The nanobody covered a largely helical patch on UPF0125 protein Lrub_2460 from Legionella, where polar and hydrophobic side chains lay together, bordered by loops and a lysine-bearing strand.

Target sequence: MLFVIGPRPCMVNVEIIYMDDAGGVFHKKLTLPSGASVGDAVSQSQLYIQYPETQQLPLGIFSKPVTTATRLREGDRIEVYRPLTIDPKQKRRERAKHAGGRNRQRG

Starting nanobody: EVQLVESGGGLVQPGRSLTLSCAASGFTVRYKAMGWYRQAPGKQRELVAAIDSKDTNYADSVKGRFTISRDNAKNSIYLQMNSLRPEDTALYYCAAPRLRWLVRLYWGQGTQVTVSS

Predicted structure:
């Protein structure tokens, strides 16, 4: 039986998106060699230069968590997850509401 | 080892020019995003200029006066500062995001620019 190895792209096209809490948007499209990682894309973009706070934020692709080691695929969209900005007083009230509610948590 | 070494700072009169240099070692600046920041006494560090393989970006306060550039042969970036003003007085840092175990910004130690009449 003969295995046929299909064509592999030499380059992958990806994008990085970050929306800050002031309504600013960082959106960069990049073309990288096949085999490149999320870390390669981030380090070649101005993301951390323009938004240093993002260094400590989690990354994802199509709503699934990734790391800087994750290999990129054609069409990947790297997303920076910003923590929900909740007033500590409101966060305390939300916890109290859940303690009196259903046993199951919703994500 | 990754190092960023800034140089070219000094004391200058308003209206004069300086060129800052940032020599990189332990990685190649080609195709990388890099930036210049500054921090004046009592103020937060702020972005001055950024460069990547396609684009340059500048803070509004320096646009038209400062120019960031890259020299791949010298593995360096530069900041040409023209028409200097007293408010440009600051410690100037070079920064780059680098992948080692994780991506993070590496910073130089800074070079002081003082603009005084």
């Amino acid at each position: 039986m003969l295995f046929v190895i299909g064509p592999r792209p030499c380059m992958v096209n990806v994008e990085i998106i970050y929306m800050d809490d002031a309504g600013g948007v960082f959106h960069k499209k990049l073309t990288l060699p096949s085999g490149a990682s999320v870390g390669d894309a981030v380090s070649q973009s101005q993301l951390y230069i323009q938004y240093p706070e993002t260094q400590q934020l989690p990354l994802g692709i199509f709503s699934k968590p990734v790391t800087t080691a994750t290999r990129l695929r054609e069409g990947d969209r790297i997303e920076v997850y910003r923590p929900l900005t909740i007033d500590p007083k409101q966060k305390r009230r939300e916890r109290a509401k859940h303690a009196g509610g259903r046993n199951r948590q919703r994500g | 080892e990754v190092q960023l070494v800034e140089s070219g700072g000094g004391l200058v009169q308003p209206g004069r020019s300086l060129t800052l240099s940032c020599a990189a070692s332990g990685f190649t600046v080609r195709y990388k995003a890099m930036g210049w920041y500054r921090q004046a006494p009592g103020k937060q560090r702020e972005l001055v200029a950024a460069i990547d393989s396609k684009d340059t970006n500048y803070a509004d306060s320096v646009k038209g006066r400062f120019t960031i550039s890259r020299d791949n042969a010298k593995n360096s970036i530069y900041l040409q500062m023209n028409s200097l003003r007293p408010e440009d007085t600051a410690l100037y840092y070079c920064a780059a995001p680098r992948l080692r175990w994780l991506v993070r910004l590496y910073w130089g130690q800074g070079t002081q620019v003082t603009v005084s009449s």

All structures and outcomes were computed, by comparing predicted interfaces, and none was measured. Numbering is sequential along each chain and follows no antibody scheme.

At the start, the binder's CDR2 faced target K28 and Q46, and CDR1 lay against target S45 and Q46. Framework residues Y37 and L47 met target I49 and Q50, while CDR3 spread over target G39, V42, S43, Y48 and their neighbours. Each variant was made from, and compared with, the best design so far, called the incumbent.

## Variant 1: N57->L

With N57->L in CDR2, the modelled interface deteriorated sharply. The asparagine had formed a hydrogen bond with target Q46, and the leucine variant had no reliable placement on the target. Leucine is similar in size but lacks the amide, which suggests that Q46 needed a polar partner here. The starting design remained the incumbent.

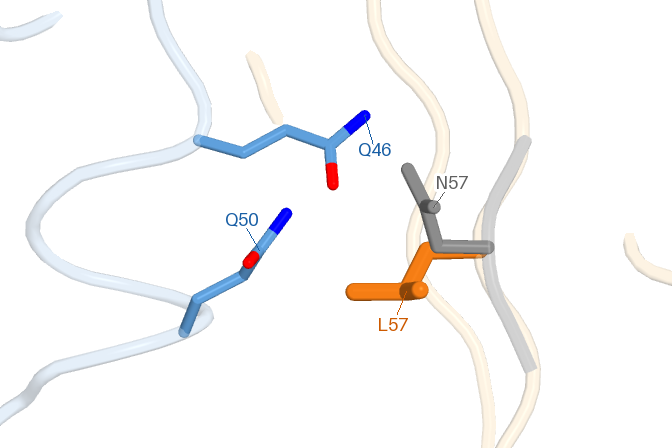
N57->L overlaid on the earlier pose near target Q46 and Q50, with the old side chain gray, the new one orange and target residues blue. Only one of the repeated predictions is pictured each time, with dashes for its possible hydrogen bonds; the text goes by what most predictions agree on, which may be fewer bonds.

## Variant 2: A33->Y/L105->W

The pair A33->Y/L105->W was expected to reduce affinity greatly and was dropped. In CDR1, A33 had rested against target S45 and Q46. In CDR3, L105 had lain against target Y48 and Q55, with a backbone hydrogen bond to the latter. No dependable complex emerged with the aromatic replacements. Either ring might have crowded its site, but their effects could not be separated.

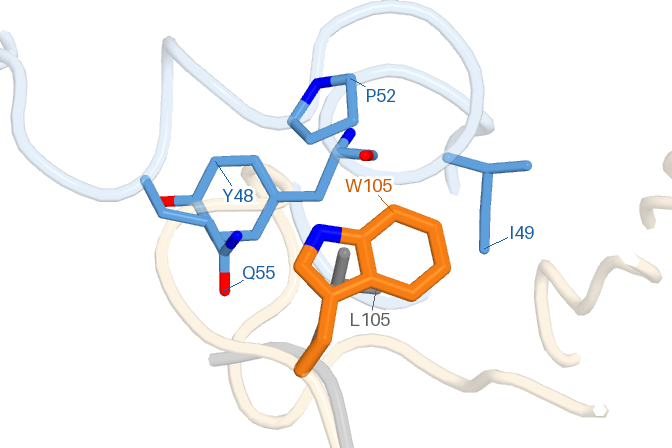
L105->W overlaid on the earlier pose, with target Y48, I49, P52 and Q55.

## Variant 3: A33->Q

On its own, A33->Q made the modelled interface much worse. Alanine's methyl group had fitted against target S45 and Q46, whereas glutamine left the binder's position uncertain. Although glutamine can form hydrogen bonds, there was probably too little room for it this close to the target. Alanine stayed.

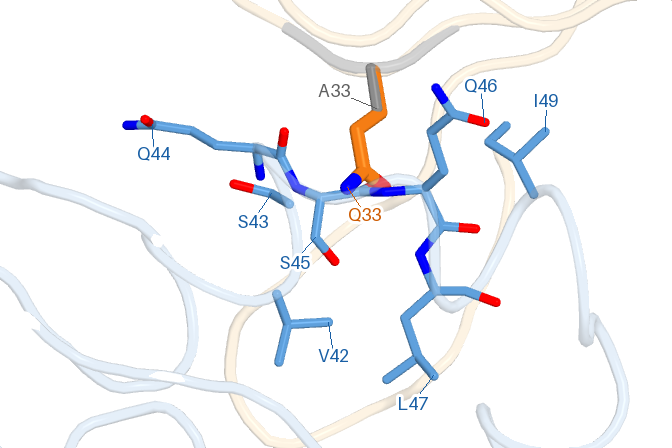
A33->Q on the earlier pose, beside target residues including S43, S45 and Q46.

## Variant 4: D55->G

A large loss of predicted affinity followed D55->G, so it was not kept. This CDR2 aspartate had made a salt bridge with target K28 and a backbone hydrogen bond to target Q46. The variant had no well-defined binding mode. Glycine removes the charge and loosens the backbone, and either change could have unsettled the loop.

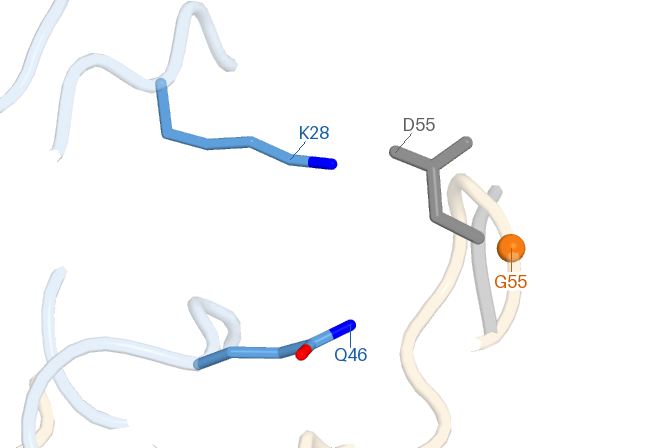
D55->G on the earlier pose, with target K28 and Q46.

## Variant 5: V103->A

The CDR3 mutation V103->A left predicted affinity about the same. Valine had touched target G39, V42, S43, Y48 and T68. With alanine the binder shifted, position 103 met target Y48 and Q55, and binder L47 lost its contact with target I49. The new arrangement may have compensated for the smaller side chain, but it did not displace the incumbent.

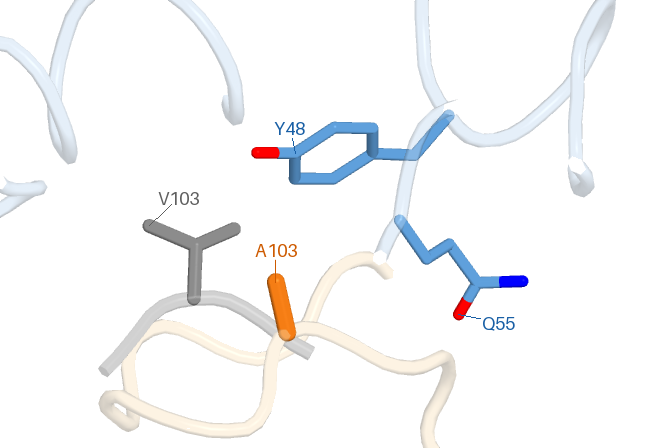
V103->A near target Y48 and Q55, with the old binder overlaid on the new pose.

## Variant 6: D55->L

The modelled interface deteriorated severely with D55->L, and aspartate was retained. Leucine could not replace the salt bridge to target K28, and no convincing complex was predicted. Since flexible glycine and bulky leucine fared alike, the simplest inference was that the carboxylate itself mattered.

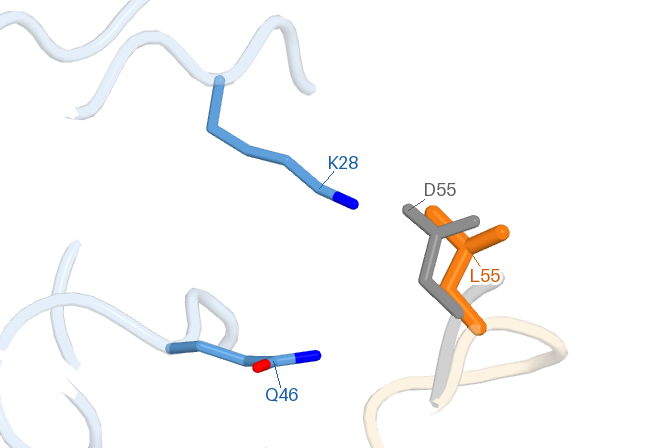
D55->L on the earlier pose, with target K28 and Q46.

## Variant 7: A33->R

A33->R was expected to reduce affinity steeply and was set aside. The close fit of alanine against target S45 and Q46 gave way to an unresolved pose. Arginine is charged and glutamine neutral, but both are long, so their shared result pointed toward a limit on size.

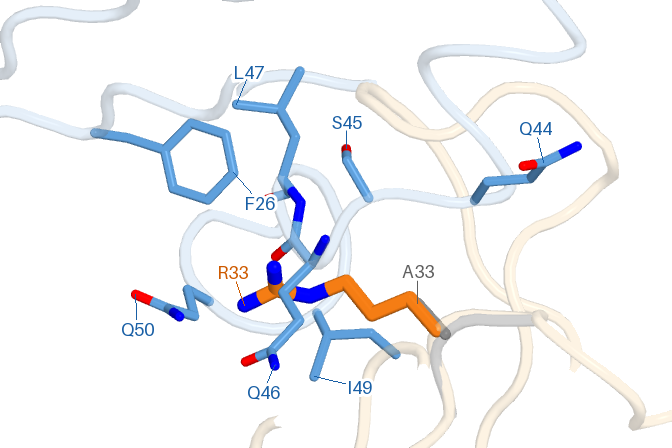
A33->R on the earlier pose, among target residues including F26, S45, Q46 and I49.

## Variant 8: D52->N

Under D52->N in CDR2, the modelled interface became far poorer. The aspartate had formed a salt bridge with target K28 while both touching and hydrogen bonding to target Q46. Asparagine keeps nearly the same shape, yet the variant could not be placed with confidence. The negative charge was the likely requirement, although exchanging an acceptor oxygen for a donor group might also have disturbed the bond to Q46. D52 stayed.

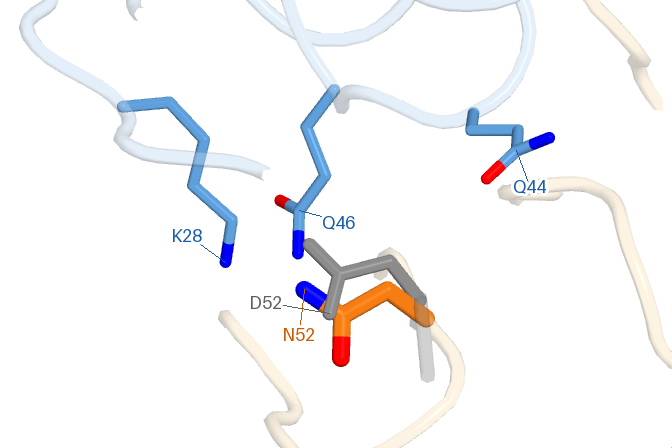
D52->N on the earlier pose, with target K28, Q44 and Q46.

## Variant 9: A50->H

Predicted affinity fell heavily with A50->H, leaving the incumbent in place. This CDR2 alanine had sat against target Q46, and histidine yielded no trustworthy pose. An imidazole ring may have crowded the glutamine on which binder D52, D55 and N57 also converged.

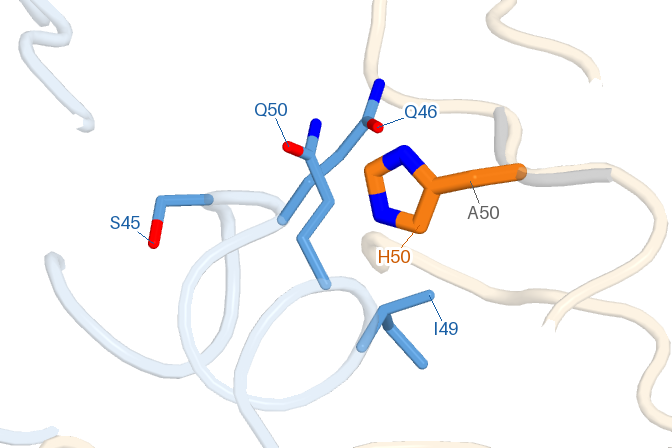
A50->H on the earlier pose, with target S45, Q46, I49 and Q50.

## Variant 10: G35->M/I51->Y

Together, G35->M/I51->Y caused a major deterioration of the modelled interface, and neither was kept. G35 in CDR1 had only grazed target I49, as I51 in CDR2 had grazed target Q46. The variant's placement was uncertain. Such faint contacts explained little, though added bulk at either position might have obstructed the target or disturbed the nanobody's own packing.

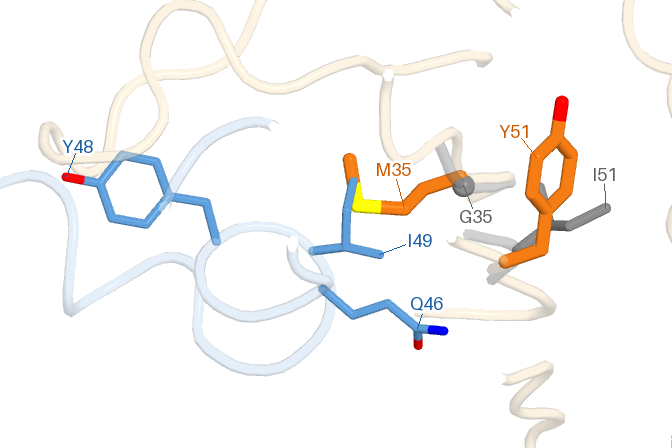
G35->M/I51->Y on the earlier pose, with target Q46, Y48 and I49.

## Variant 11: K32->T/P97->A

With K32->T/P97->A, the modelled interface improved, and this variant became the incumbent. Position 32 in CDR1 brushed target S43 both before and after. In CDR3, proline had contacted target S43, Y48 and I49, whereas alanine kept only I49. Elsewhere, binder W101 gained a backbone hydrogen bond to target T68, and binder L47 lost contact with target I49.

Removing proline's ring may have let CDR3 settle differently. However, a positive charge left CDR1 in the same step, so neither mutation could take the credit alone.

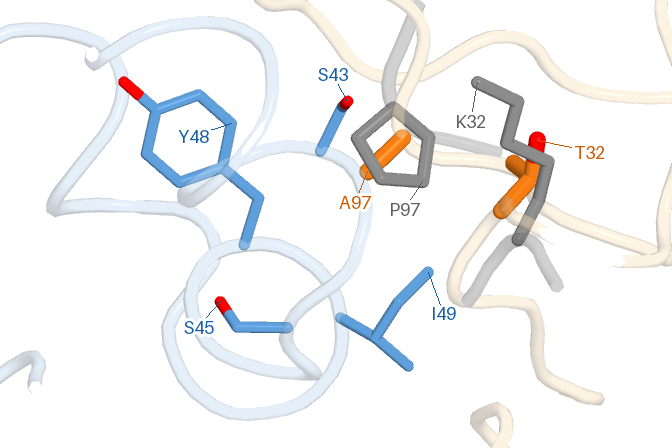
K32->T/P97->A with target S43, S45, Y48 and I49.

## Variant 12: K54->D

The charge reversal K54->D was expected to enhance affinity and was carried forward. The CDR2 lysine had been in marginal contact with target K28 and K29, placing like charges near one another. Aspartate instead formed a salt bridge with K28, joining binder D52 and D55. The mutation plausibly removed a repulsion and added an attraction at once.

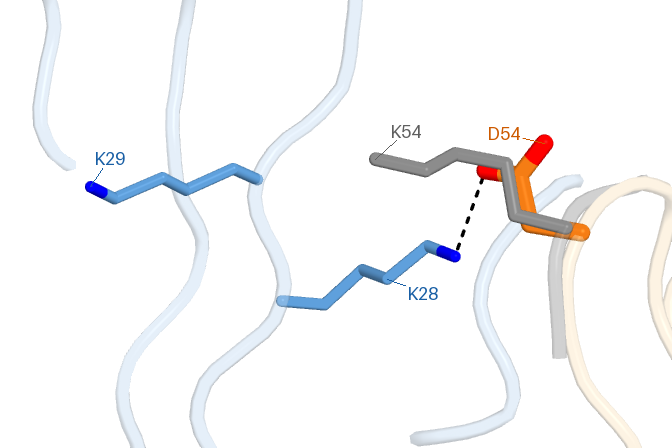
K54->D with target K28 and K29.

## Variant 13: A97->T

A97->T made no appreciable difference to predicted affinity. Alanine had touched target I49, while threonine lay against target S43 and Y48, and binder V103 regained contact with target T68. The site seemed to accommodate a small branched side chain by trading contacts without net benefit. The incumbent kept alanine.

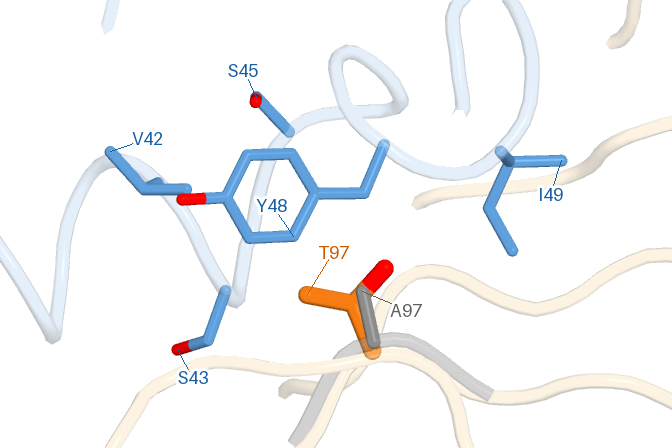
A97->T with target V42, S43, S45, Y48 and I49.

## Variant 14: Y31->F/G35->R

The CDR1 pair Y31->F/G35->R worsened the modelled interface drastically and was discarded. Y31 had leaned on target Q44, and G35 had skimmed target I49; afterward, no credible pose was found. Replacing glycine with arginine is a much larger change than removing tyrosine's hydroxyl, and the result echoed variant 10. Crowding at position 35 was therefore plausible, but no variant isolated it.

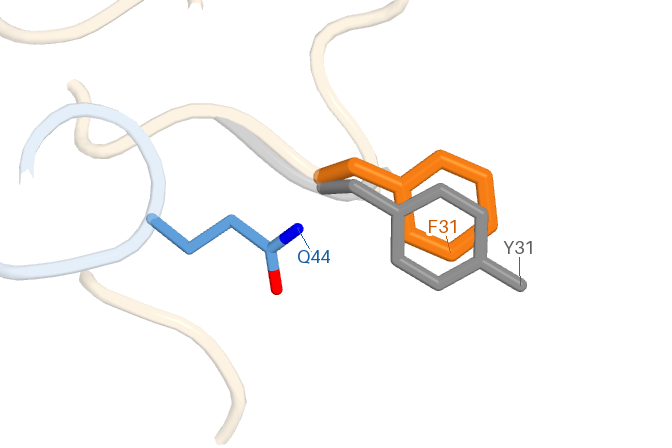
Y31->F on the earlier pose, beside target Q44.

## Variant 15: L102->S/V103->A

Predicted affinity held roughly steady after L102->S/V103->A in CDR3, and the incumbent stood. Leucine had scarcely reached target T68, and serine made no consistent contact. At position 103, alanine retained target Y48 but gave up G39, V42 and S43. Binder W101 lost its backbone hydrogen bond to target T68, while binder A97 gained one to target S43, perhaps offsetting the losses.

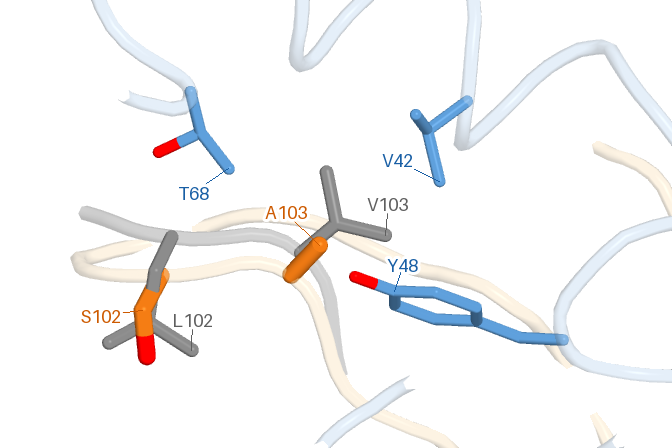
L102->S/V103->A near target V42, Y48 and T68, with the old binder overlaid on the new pose.

## Variant 16: I51->M

The modelled interface was neither better nor worse for I51->M, which was not adopted. Isoleucine and methionine each made only glancing contact with target Q46. Unlike its CDR2 neighbours A50 and D52, this residue appeared to contribute little directly, so a hydrophobic replacement of similar size was tolerated.

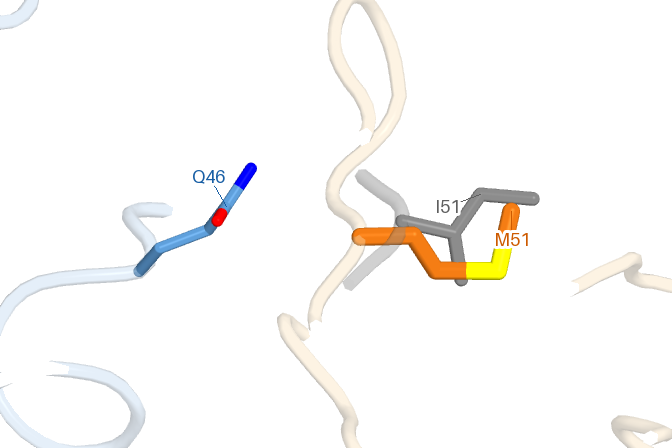
I51->M beside target Q46.

## Variant 17: T28->S/A97->S

T28->S/A97->S was expected to leave affinity essentially unchanged. Position 28 in CDR1 had no persistent target contact in either form, and serine at 97 touched target I49 just as alanine had. Alanine, serine and threonine thus seemed about equally acceptable at 97. Neither mutation was carried forward.

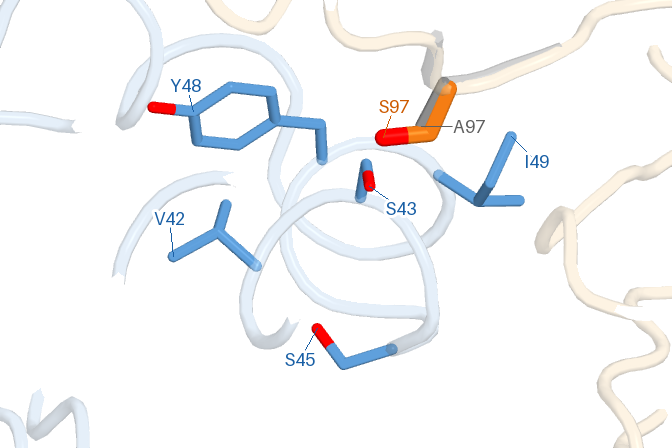
A97->S near target residues including S43, Y48 and I49, with the old binder overlaid on the new pose.

## Variant 18: A33->N

A steep deterioration of the modelled interface came with A33->N, so alanine remained. In the incumbent, A33 lay against target S45 and Q46, and its backbone was hydrogen bonded to that of target S43. Asparagine left no reliable pose. A bond between backbones requires a close approach, which may explain why even this modest enlargement fared like glutamine and arginine.

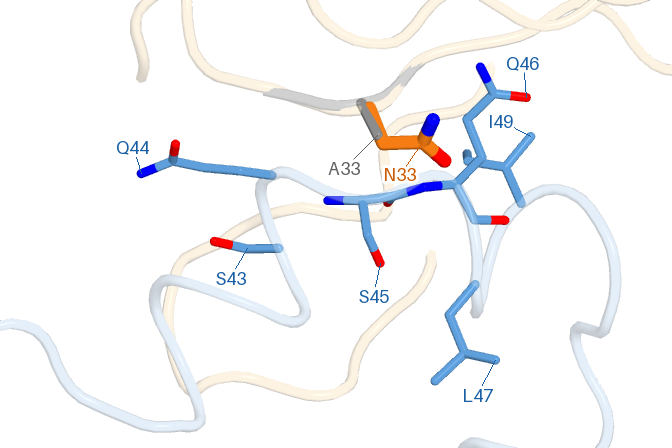
A33->N on the earlier pose, beside target residues including S43, S45 and Q46.

## Variant 19: R98->V

R98->V in CDR3 improved the modelled interface and gave a new incumbent. Both arginine and valine made only slight contact with target S43, so direct contacts did not explain the gain. Next door, however, binder A97 acquired a backbone hydrogen bond to S43. Valine favors extended backbone conformations and may have helped position its neighbour.

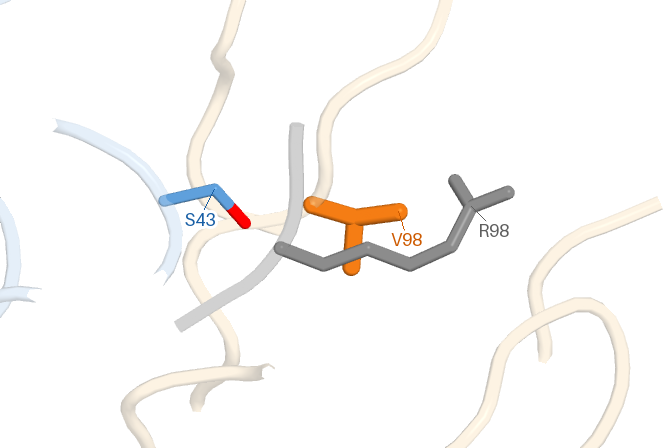
R98->V beside target S43.

## The best design and the target's preferences

Variant 19 ranked highest in the series. It carried K32->T/K54->D/P97->A/R98->V, and its confidently modelled interface was far better than that of the start.

Final nanobody: EVQLVESGGGLVQPGRSLTLSCAASGFTVRYTAMGWYRQAPGKQRELVAAIDSDDTNYADSVKGRFTISRDNAKNSIYLQMNSLRPEDTALYYCAAAVLRWLVRLYWGQGTQVTVSS

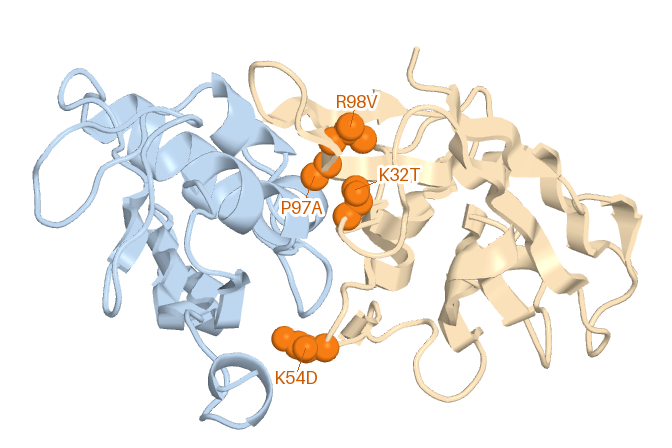
The whole final complex, with the target pale blue, the binder pale orange and side chains that differ from the start shown as orange spheres.

The predictions favored an acidic CDR2, with aspartates at binder positions 52, 54 and 55 facing target K28. Around target Q46, they favored a hydrogen-bonding asparagine at binder position 57 and compact alanines at 33 and 50. Binder Y31, Y37 and L47 extended this surface to target Q44, the backbone of I49 and Q50, respectively, although none was varied alone.

CDR3 was more forgiving. Its hydrophobic L99, V103 and L105 covered the helical surface around target G39, Y48 and P52, though alanine served about as well at 103. Backbone hydrogen bonds linked binder A97, W101 and L105 to target S43, T68 and Q55, respectively. The preferred design had valine at 98 and a small residue at 97, the latter introduced together with threonine at 32.

The predictions argued against enlarging binder A33 or A50, removing the charge at 52 or 55, or placing lysine at 54 or leucine at 57. Less certainly, they also disfavored bulk at 35. Overall, they favored a binder that offered negative charge to target K28, kept its side chains small where the chains came closest, and laid a hydrophobic loop across target Y48.